The target is the bacterial transcription elongation factor GreA, and the binder is a 65-residue miniprotein.

Target sequence: MEHEPVLTSEGMQALEEKLQHLETTRRREVSEQMKNAIDHGDLSENAEYDEARNAYLKLEKQINETATLIARARVIGENDISTESVGVGSLVQIEDVENDSNKKKFRLVGPTESNPENGKISHLCPIGMSLMNSKLGDIVSVNTPGGIKKYKVITIAK

Starting binder: MTPEELVREGDRMMRSGLPSAAQRRLREILRENGLPEDDINLYFLVVRSGDFRLARKQLRFLVNQ

Predicted complex (target, then binder):
Amino acid sequence: MEHEPVLTSEGMQALEEKLQHLETTRRREVSEQMKNAIDHGDLSENAEYDEARNAYLKLEKQINETATLIARARVIGENDISTESVGVGSLVQIEDVENDSNKKKFRLVGPTESNPENGKISHLCPIGMSLMNSKLGDIVSVNTPGGIKKYKVITIAK
Amino acid sequence: MTPEELVREGDRMMRSGLPSAAQRRLREILRENGLPEDDINLYFLVVRSGDFRLARKQLRFLVNQ
Repeated sequence: MEHEPVLTSEGMQALEEKLQHLETTRRREVSEQMKNAIDHGDLSENAEYDEARNAYLKLEKQINETATLIARARVIGENDISTESVGVGSLVQIEDVENDSNKKKFRLVGPTESNPENGKISHLCPIGMSLMNSKLGDIVSVNTPGGIKKYKVITIAK
Repeated sequence: MTPEELVREGDRMMRSGLPSAAQRRLREILRENGLPEDDINLYFLVVRSGDFRLARKQLRFLVNQ
């Protein structure tokens, strides 16, 4: 509840398109795979049926997960993006407290919008969760394999 | 029950509009007739998706194994 997924309107639209694709195109494909496995139907070909069964189960899991995320997610509008505190959609710059020349800049995004190579970090990943609701000048702690790292929030932008 | 009777029971359930009692009854019938639980679960997933032709085809395949 405190970690309810938050998405931009673009992110929600992408999820809705994904769900429609899963329920139409993908379902048709896996249903045909199962039909074909049954048509080849003898005991020596149970592996083909097993593969079709697994594909069907995987698709249903994806549909359920995507539909649940759509139902649970809170959608933010552009006017809801604050520069006073960190939230989804914020462009944040942080610096390593122990090395102030080590600065990182990224945009907090929804869980399905993450792309670290383009500077987009999920608000639900460890550093994203640590930054949520922080304010300019706050120091946040993030667990890393090398121990706890502390970062200072130095800019918050839209 | 024969394979053909089992398939007819599946058809009856699908025609009934899938009330919970009909689903539970068919699950028990399939279990009593030796279908593995994983295959029964998948059959009901296919039925729930609305693909009744595939569900019938799948059940016929399973009961003739």

Every structure and every verdict on binding below is computed, resting on a score for a modelled interface, and none of it has been measured.

Please excuse the basic question, but what does L42R + L45P + F61Y + L62I do to affinity for the target? In the starting binder, L42 sits on helix 3 against the target's M34, R53, Y56 and L57, while L45, one turn along, only grazes Y56 and L57. On helix 4, F61 covers I38 and Y49, and L62 also rests on Y49. The swaps are predicted to reduce affinity by a wide margin, so the working design stays as it is. The model no longer settles on a reliable pose, which leaves no new contacts to read. Proline tends to break a helix, so L45P may be part of the trouble, but four swaps made together can't be told apart.

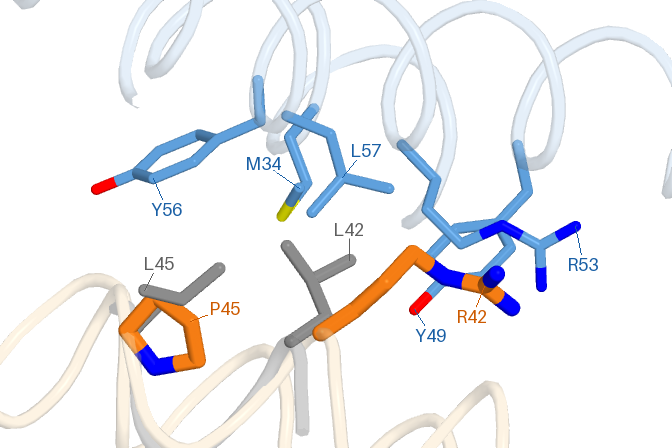
L42R and L45P, with the old side chains in gray, the new ones in orange and the target's M34, Y49, R53, Y56 and L57 in blue, the variant laid onto the earlier design's pose. Each close-up shows one of several predicted models, with close polar atoms joined by dashes; the description keeps to bonds found in a majority of the models.

What is V46G likely to do to binding? V46 is on helix 3, where its side chain lies against the target's Y56. The swap is predicted to diminish binding, and by a lot, so V46 stays. Again the model finds no pose it can trust. Glycine has no side chain to offer Y56 and also makes a helix more flexible; either loss could plausibly be behind the result.

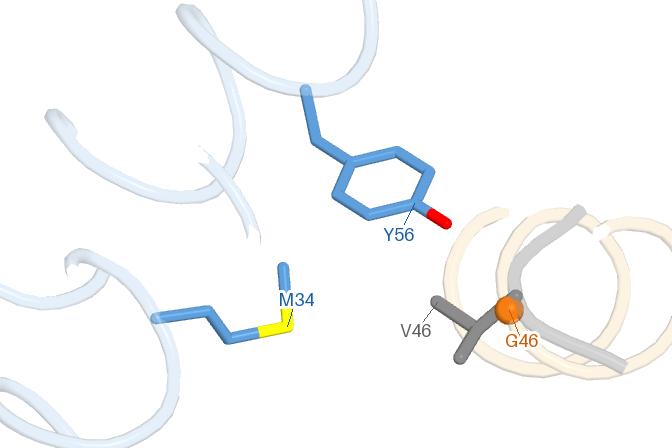
V46G beside the target's M34 and Y56, the variant laid onto the earlier design's pose.

Is the F61Y variant a stronger or weaker binder than the working design? F61, on helix 4, packs against the target's I38 and Y49. The prediction is neither: the two come out about on par, and the working design keeps its phenylalanine. Y61 holds on to Y49 but trades I38 for L43, and the whole binder shifts a little. L42 lets go of L57 while D38 picks it up, V46 moves from Y56 to K35, and S31 passes from L54 to L45. Tyrosine keeps the aromatic ring, which may be why the change is tolerated.

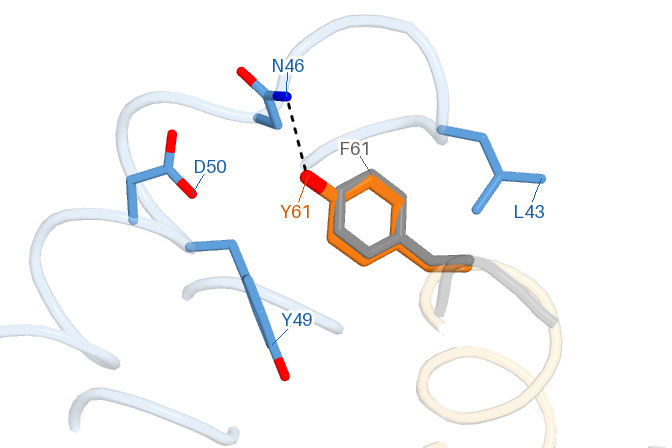
F61Y near the target's L43, N46, Y49 and D50, with the old binder laid onto the new pose.

Is binding to the target enhanced by the D39Y + Q58K + F61Y + L62K variant? D39 forms a salt bridge with the target's R53. Q58 packs on M34 and I38 and hydrogen-bonds to Y49, F61 covers I38 and Y49, and L62 leans on Y49. No, binding is predicted to be much diminished, and the working design is unchanged. No dependable pose emerges. F61Y was neutral by itself, so suspicion falls on the other three swaps or on the combination. D39Y, for one, removes the negative charge that pairs with R53.

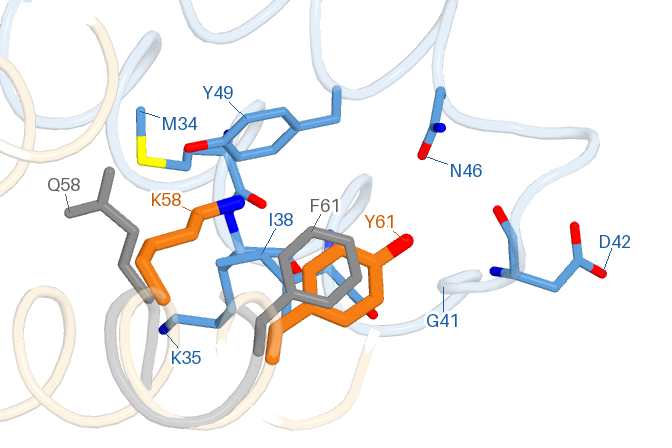
Q58K and F61Y around the target's M34, K35, I38, G41, D42, N46 and Y49, the variant laid onto the earlier design's pose.

Would D38N + L42F + K57Q + Q65R be considered an affinity-maturing change? D38 has no steady partner on the target, and Q65, in the tail, only brushes L43. L42 packs on M34, R53, Y56 and L57, while K57 rests on I38 and forms a salt bridge with the target's D39. No, predicted affinity stays roughly flat, and none of the four is kept. F42 reaches everything L42 did and adds Y49, and the binder's D51 gains a hydrogen bond to S31. Against that, Q57 is left with only faint contacts to K35 and I38, Q58 loses I38, and R65 touches nothing steadily. The larger ring at 42 may be offsetting the lost salt bridge, though the trial can't separate them.

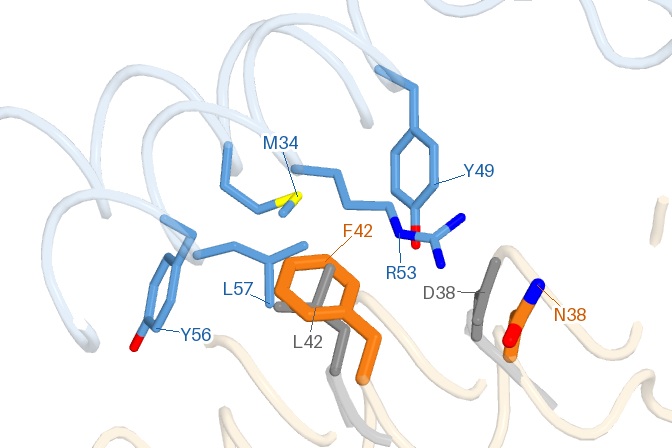
L42F and D38N facing the target's M34, Y49, R53, Y56 and L57.

Is the L42A variant a stronger binder? The leucine being replaced is the one spread across the target's M34, R53, Y56 and L57. Yes, it is predicted to be stronger, and A42 enters the working design. The alanine itself touches only L57, but its neighbors do more: D38 now packs on L57, and L45 packs on both Y56 and L57. K57 gives up its packing on I38. A likely reading is that the smaller side chain lets the helix around it sit better against the target.

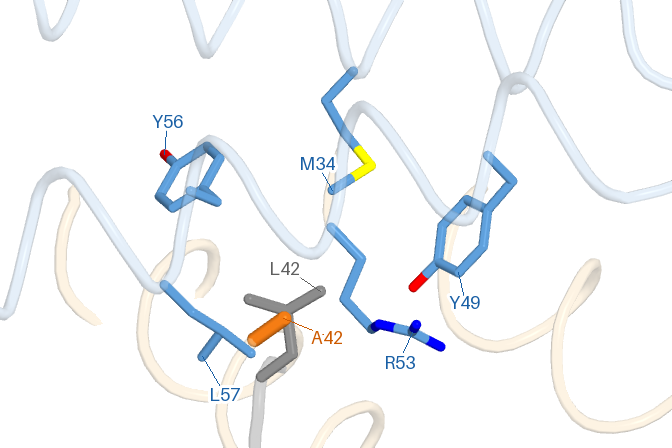
L42A with the target's M34, Y49, R53, Y56 and L57.

What does D38M + D39E + Q58V + Q65H do to affinity? D38 now packs on the target's L57, and D39 holds its salt bridge with R53. Q58 packs on M34, I38 and Y49 and hydrogen-bonds to Y49, while Q65 just grazes N46. The prediction is a large loss, so the working design stands. Yet most contacts survive. M38 touches R53 and L57, H65 packs on L43, and E39 keeps the salt bridge while adding packing and a hydrogen bond to Y49. V58 does lose Y49 entirely, and E39 comes close to the target's D50, a like charge that may hurt. The contacts alone don't account for so large a drop.

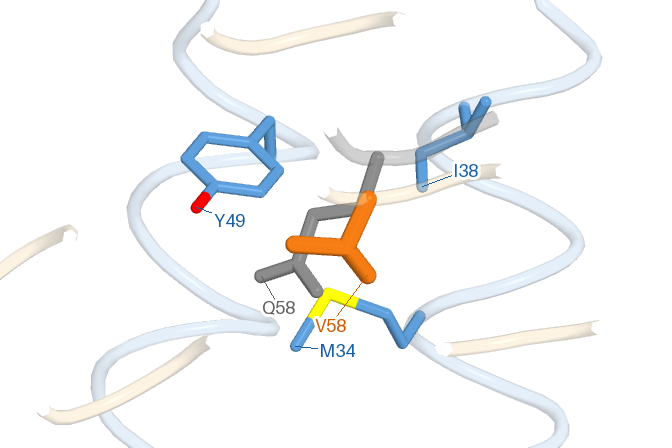
Q58V against the target's M34, I38 and Y49.

What is D38F + A42S + K57E + L62I likely to do to binding? D38 and A42 both pack on the target's L57, K57 pairs with D39, and L62 rests on Y49. Together the swaps are predicted to diminish binding greatly, and none is adopted. The model gives no trustworthy pose. K57E puts a negative charge where a positive one had faced the target's D39, a plausible source of repulsion, though the other swaps may share the blame.

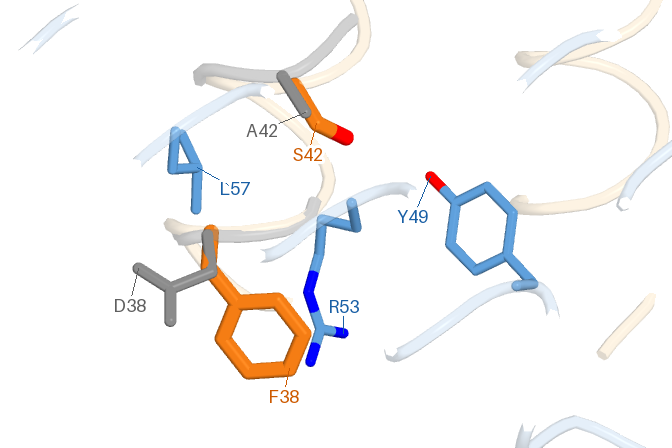
D38F and A42S near the target's Y49, R53 and L57, the variant laid onto the earlier design's pose.

Is the A42S variant stronger or weaker than the working design? Here the serine comes alone, replacing an alanine that packs on the target's L57. Neither, says the prediction: it is about on par, and A42 stays. S42 packs on L57 just as the alanine did. The two side chains are close in size, which probably explains the tie. It also makes the serine an unlikely sole culprit in the previous trial.

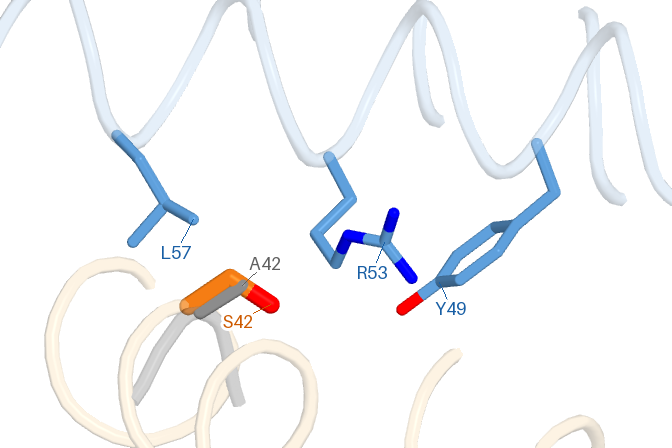
A42S beside the target's Y49, R53 and L57.

Is binding enhanced by the L45A variant? L45 packs on the target's Y56, L57 and E60. Yes, the predicted binding improves, and A45 joins A42 in the working design. A45 keeps Y56 and E60 and drops L57. Nearby, R48 gains a salt bridge with E60, and S49 gains a hydrogen bond to Y56. Trimming the bulk at 45 may be what gives these polar neighbors room to reach their partners.

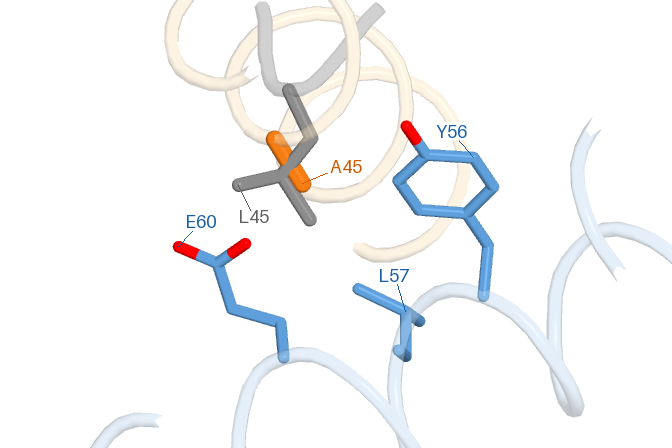
L45A with the target's Y56, L57 and E60.

Would F61A be considered an affinity-maturing change? F61 packs on the target's I38, G41 and Y49. No, it is predicted to erode affinity severely, and F61 remains. No reliable pose is left to examine. Alanine gives up nearly all of the phenylalanine's greasy surface, and nothing else in the binder has changed to make up for it.

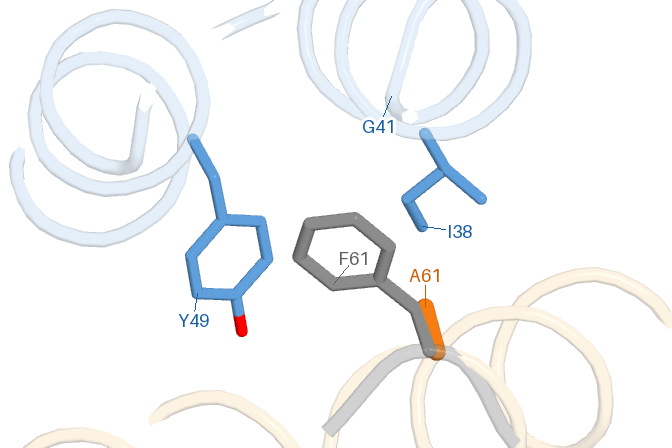
F61A near the target's I38, G41 and Y49, the variant laid onto the earlier design's pose.

Is the V46T variant a stronger binder? V46 still packs on the target's Y56. No, it is predicted to be a much weaker one, and V46 is retained. T46 keeps its packing on Y56 and even adds a hydrogen bond to it. Elsewhere, D38 loses R53, A42 loses L57, and S49 loses its hydrogen bond to Y56. Threonine is about as big as valine but more polar, so this spot may simply prefer a greasy side chain.

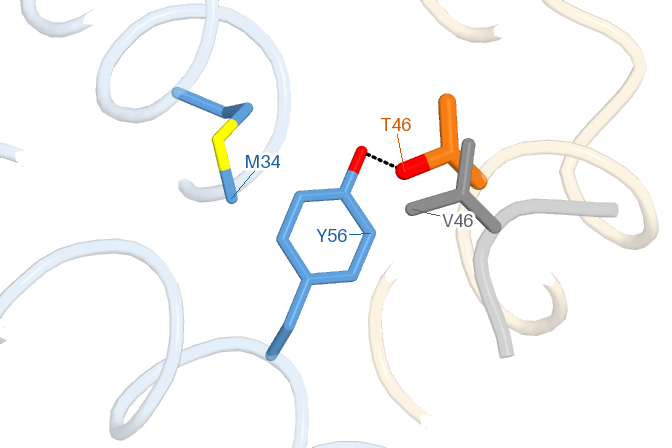
V46T beside the target's M34 and Y56.

What does A42S + L54I + Q58H + Q65E do to affinity? A42 packs on the target's R53 and L57, and L54 on S31, M34 and K35. Q58 packs on M34, I38 and Y49 with a hydrogen bond to Y49, and Q65 barely meets N46. Affinity is predicted to fall sharply, so all four originals stay. The pose shifts: I54 slides to K35, I38 and D39, S42 makes only glancing contacts, and E65 makes none. H58 keeps I38 and Y49 but loses M34. V46 swaps Y56 for M34, D38 loses R53, and A45 loses E60, while N41's backbone gains a hydrogen bond to Y56. The binder's R48 also ends up near R27, and those two positive charges may repel.

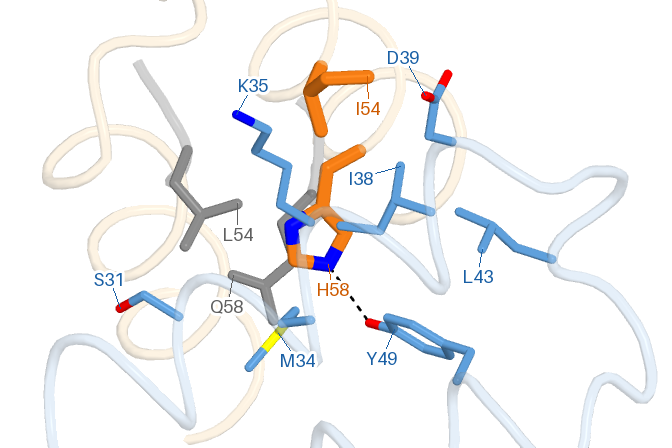
Q58H and L54I among the target's S31, M34, K35, I38, D39, L43 and Y49.

What is D38E likely to do to binding? D38 packs on the target's R53 and L57. Likely nothing, by the prediction, and D38 stays. E38 gives up L57 but still packs on R53 and forms a salt bridge with it. The negative charge is kept, and the gain and the loss may roughly cancel.

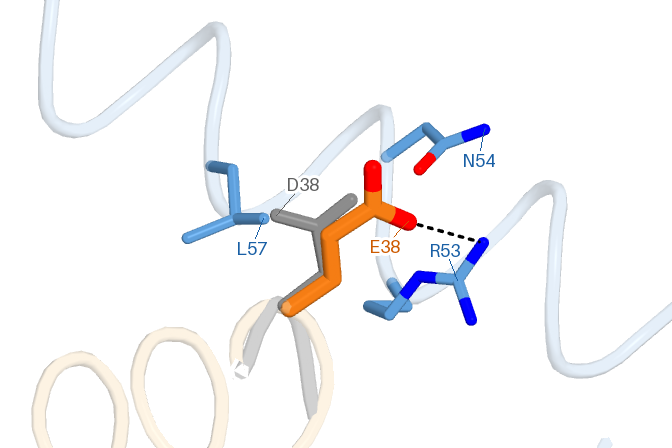
D38E near the target's R53, N54 and L57.

Is the N41D + V46I + Q58L + F61A variant a stronger or weaker binder than the working design? N41 barely reaches the target's L57, and V46 packs on Y56. Q58 packs on M34, I38 and Y49 and hydrogen-bonds to Y49, while F61 covers I38, G41 and Y49. Stronger, according to the prediction, and all four swaps are carried forward. D41 packs on L57, I46 reaches M34 as well as Y56, and L58 keeps I38 and Y49 without the hydrogen bond. A61 touches only L43, which L62 now joins after leaving Y49. D39 gains packing and a hydrogen bond to Y49, while D38 loses L57. F61A failed badly alone, so its companions seem to make it workable, perhaps through the extra greasy surface at 46 and 58. Which one matters most is unknown.

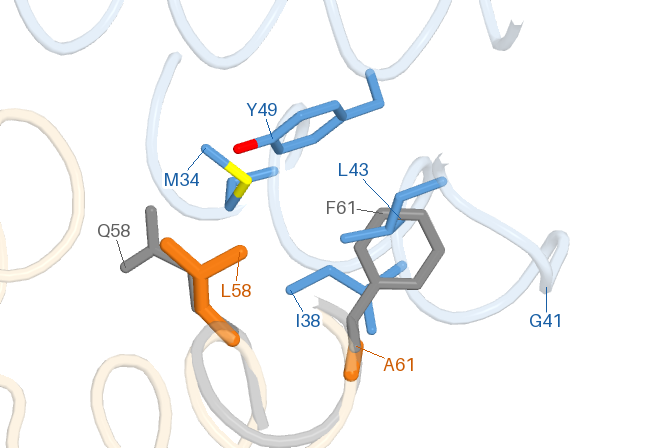
Q58L and F61A with the target's M34, I38, G41, L43 and Y49.

Is binding enhanced by the Q65I variant? In this design Q65 packs on the target's L43, and its side chain hydrogen-bonds to S44, including that residue's backbone. No, predicted binding is essentially unaltered, and Q65 stays. I65 has no steady contact with the target at all. Isoleucine can't replace those side-chain hydrogen bonds, so they seem to be worth little here.

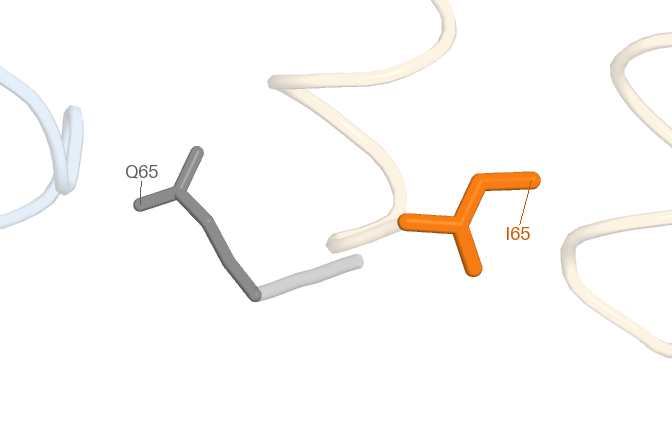
Q65I at the binder's tail, with the old binder laid onto the new pose.

Would D38Q be considered an affinity-maturing change? D38 packs on the target's R53. No, predicted affinity stays flat, and the aspartate is kept. Q38 packs on R53 too. Since losing the negative charge costs nothing visible, packing may be most of what this position provides.

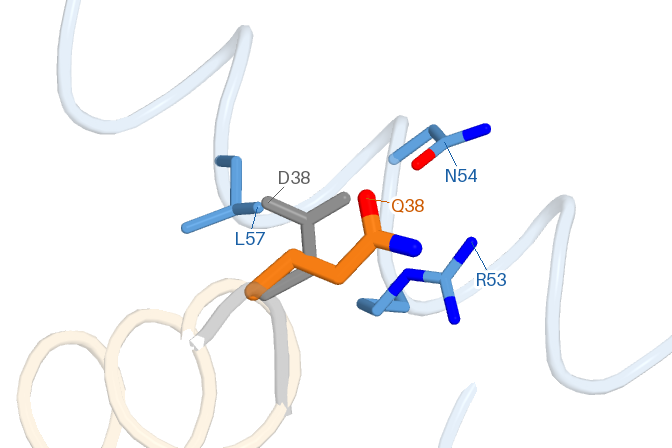
D38Q near the target's R53, N54 and L57.

The overall best is therefore the design carrying N41D, L42A, L45A, V46I, Q58L and F61A, and it is predicted to bind far better than the starting binder.

Final binder: MTPEELVREGDRMMRSGLPSAAQRRLREILRENGLPEDDIDAYFAIVRSGDFRLARKLLRALVNQ

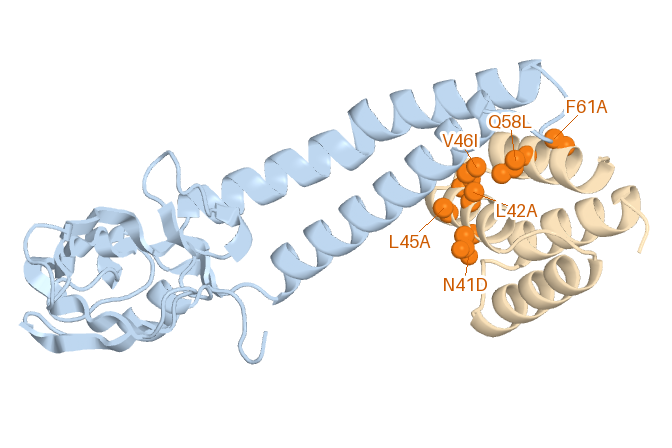
The whole final complex, target in pale blue and binder in pale orange, with the side chains that differ from the start shown as orange spheres.

What does this target want from a binder? The predictions favor two helices with a greasy core and charges matched around it. On helix 3, position 46 carries real weight: it wants a branched, greasy side chain, since glycine and threonine each fail there alone, while isoleucine does well in company. Positions 42 and 45 favor small side chains, with alanine beating leucine at both. D39 pairs with the target's R53 and is best left alone, though its replacements were only tried in groups. R48 and S49 add polar contacts with E60 and Y56.

On helix 4, L54 packs on S31, M34 and K35, and K57 answers the target's D39. Avoid a negative charge at 57, with the caution that glutamate was tested only among other swaps. Position 58 accepts glutamine or, in the final combination, leucine. Position 61 wants an aromatic ring unless its surroundings change too, as alanine works only alongside the other swaps. Positions 38 and 65 look forgiving, so they are poor places to seek large gains. Proline within helix 3 is a risk not worth taking, even though its one trial can't prove the point.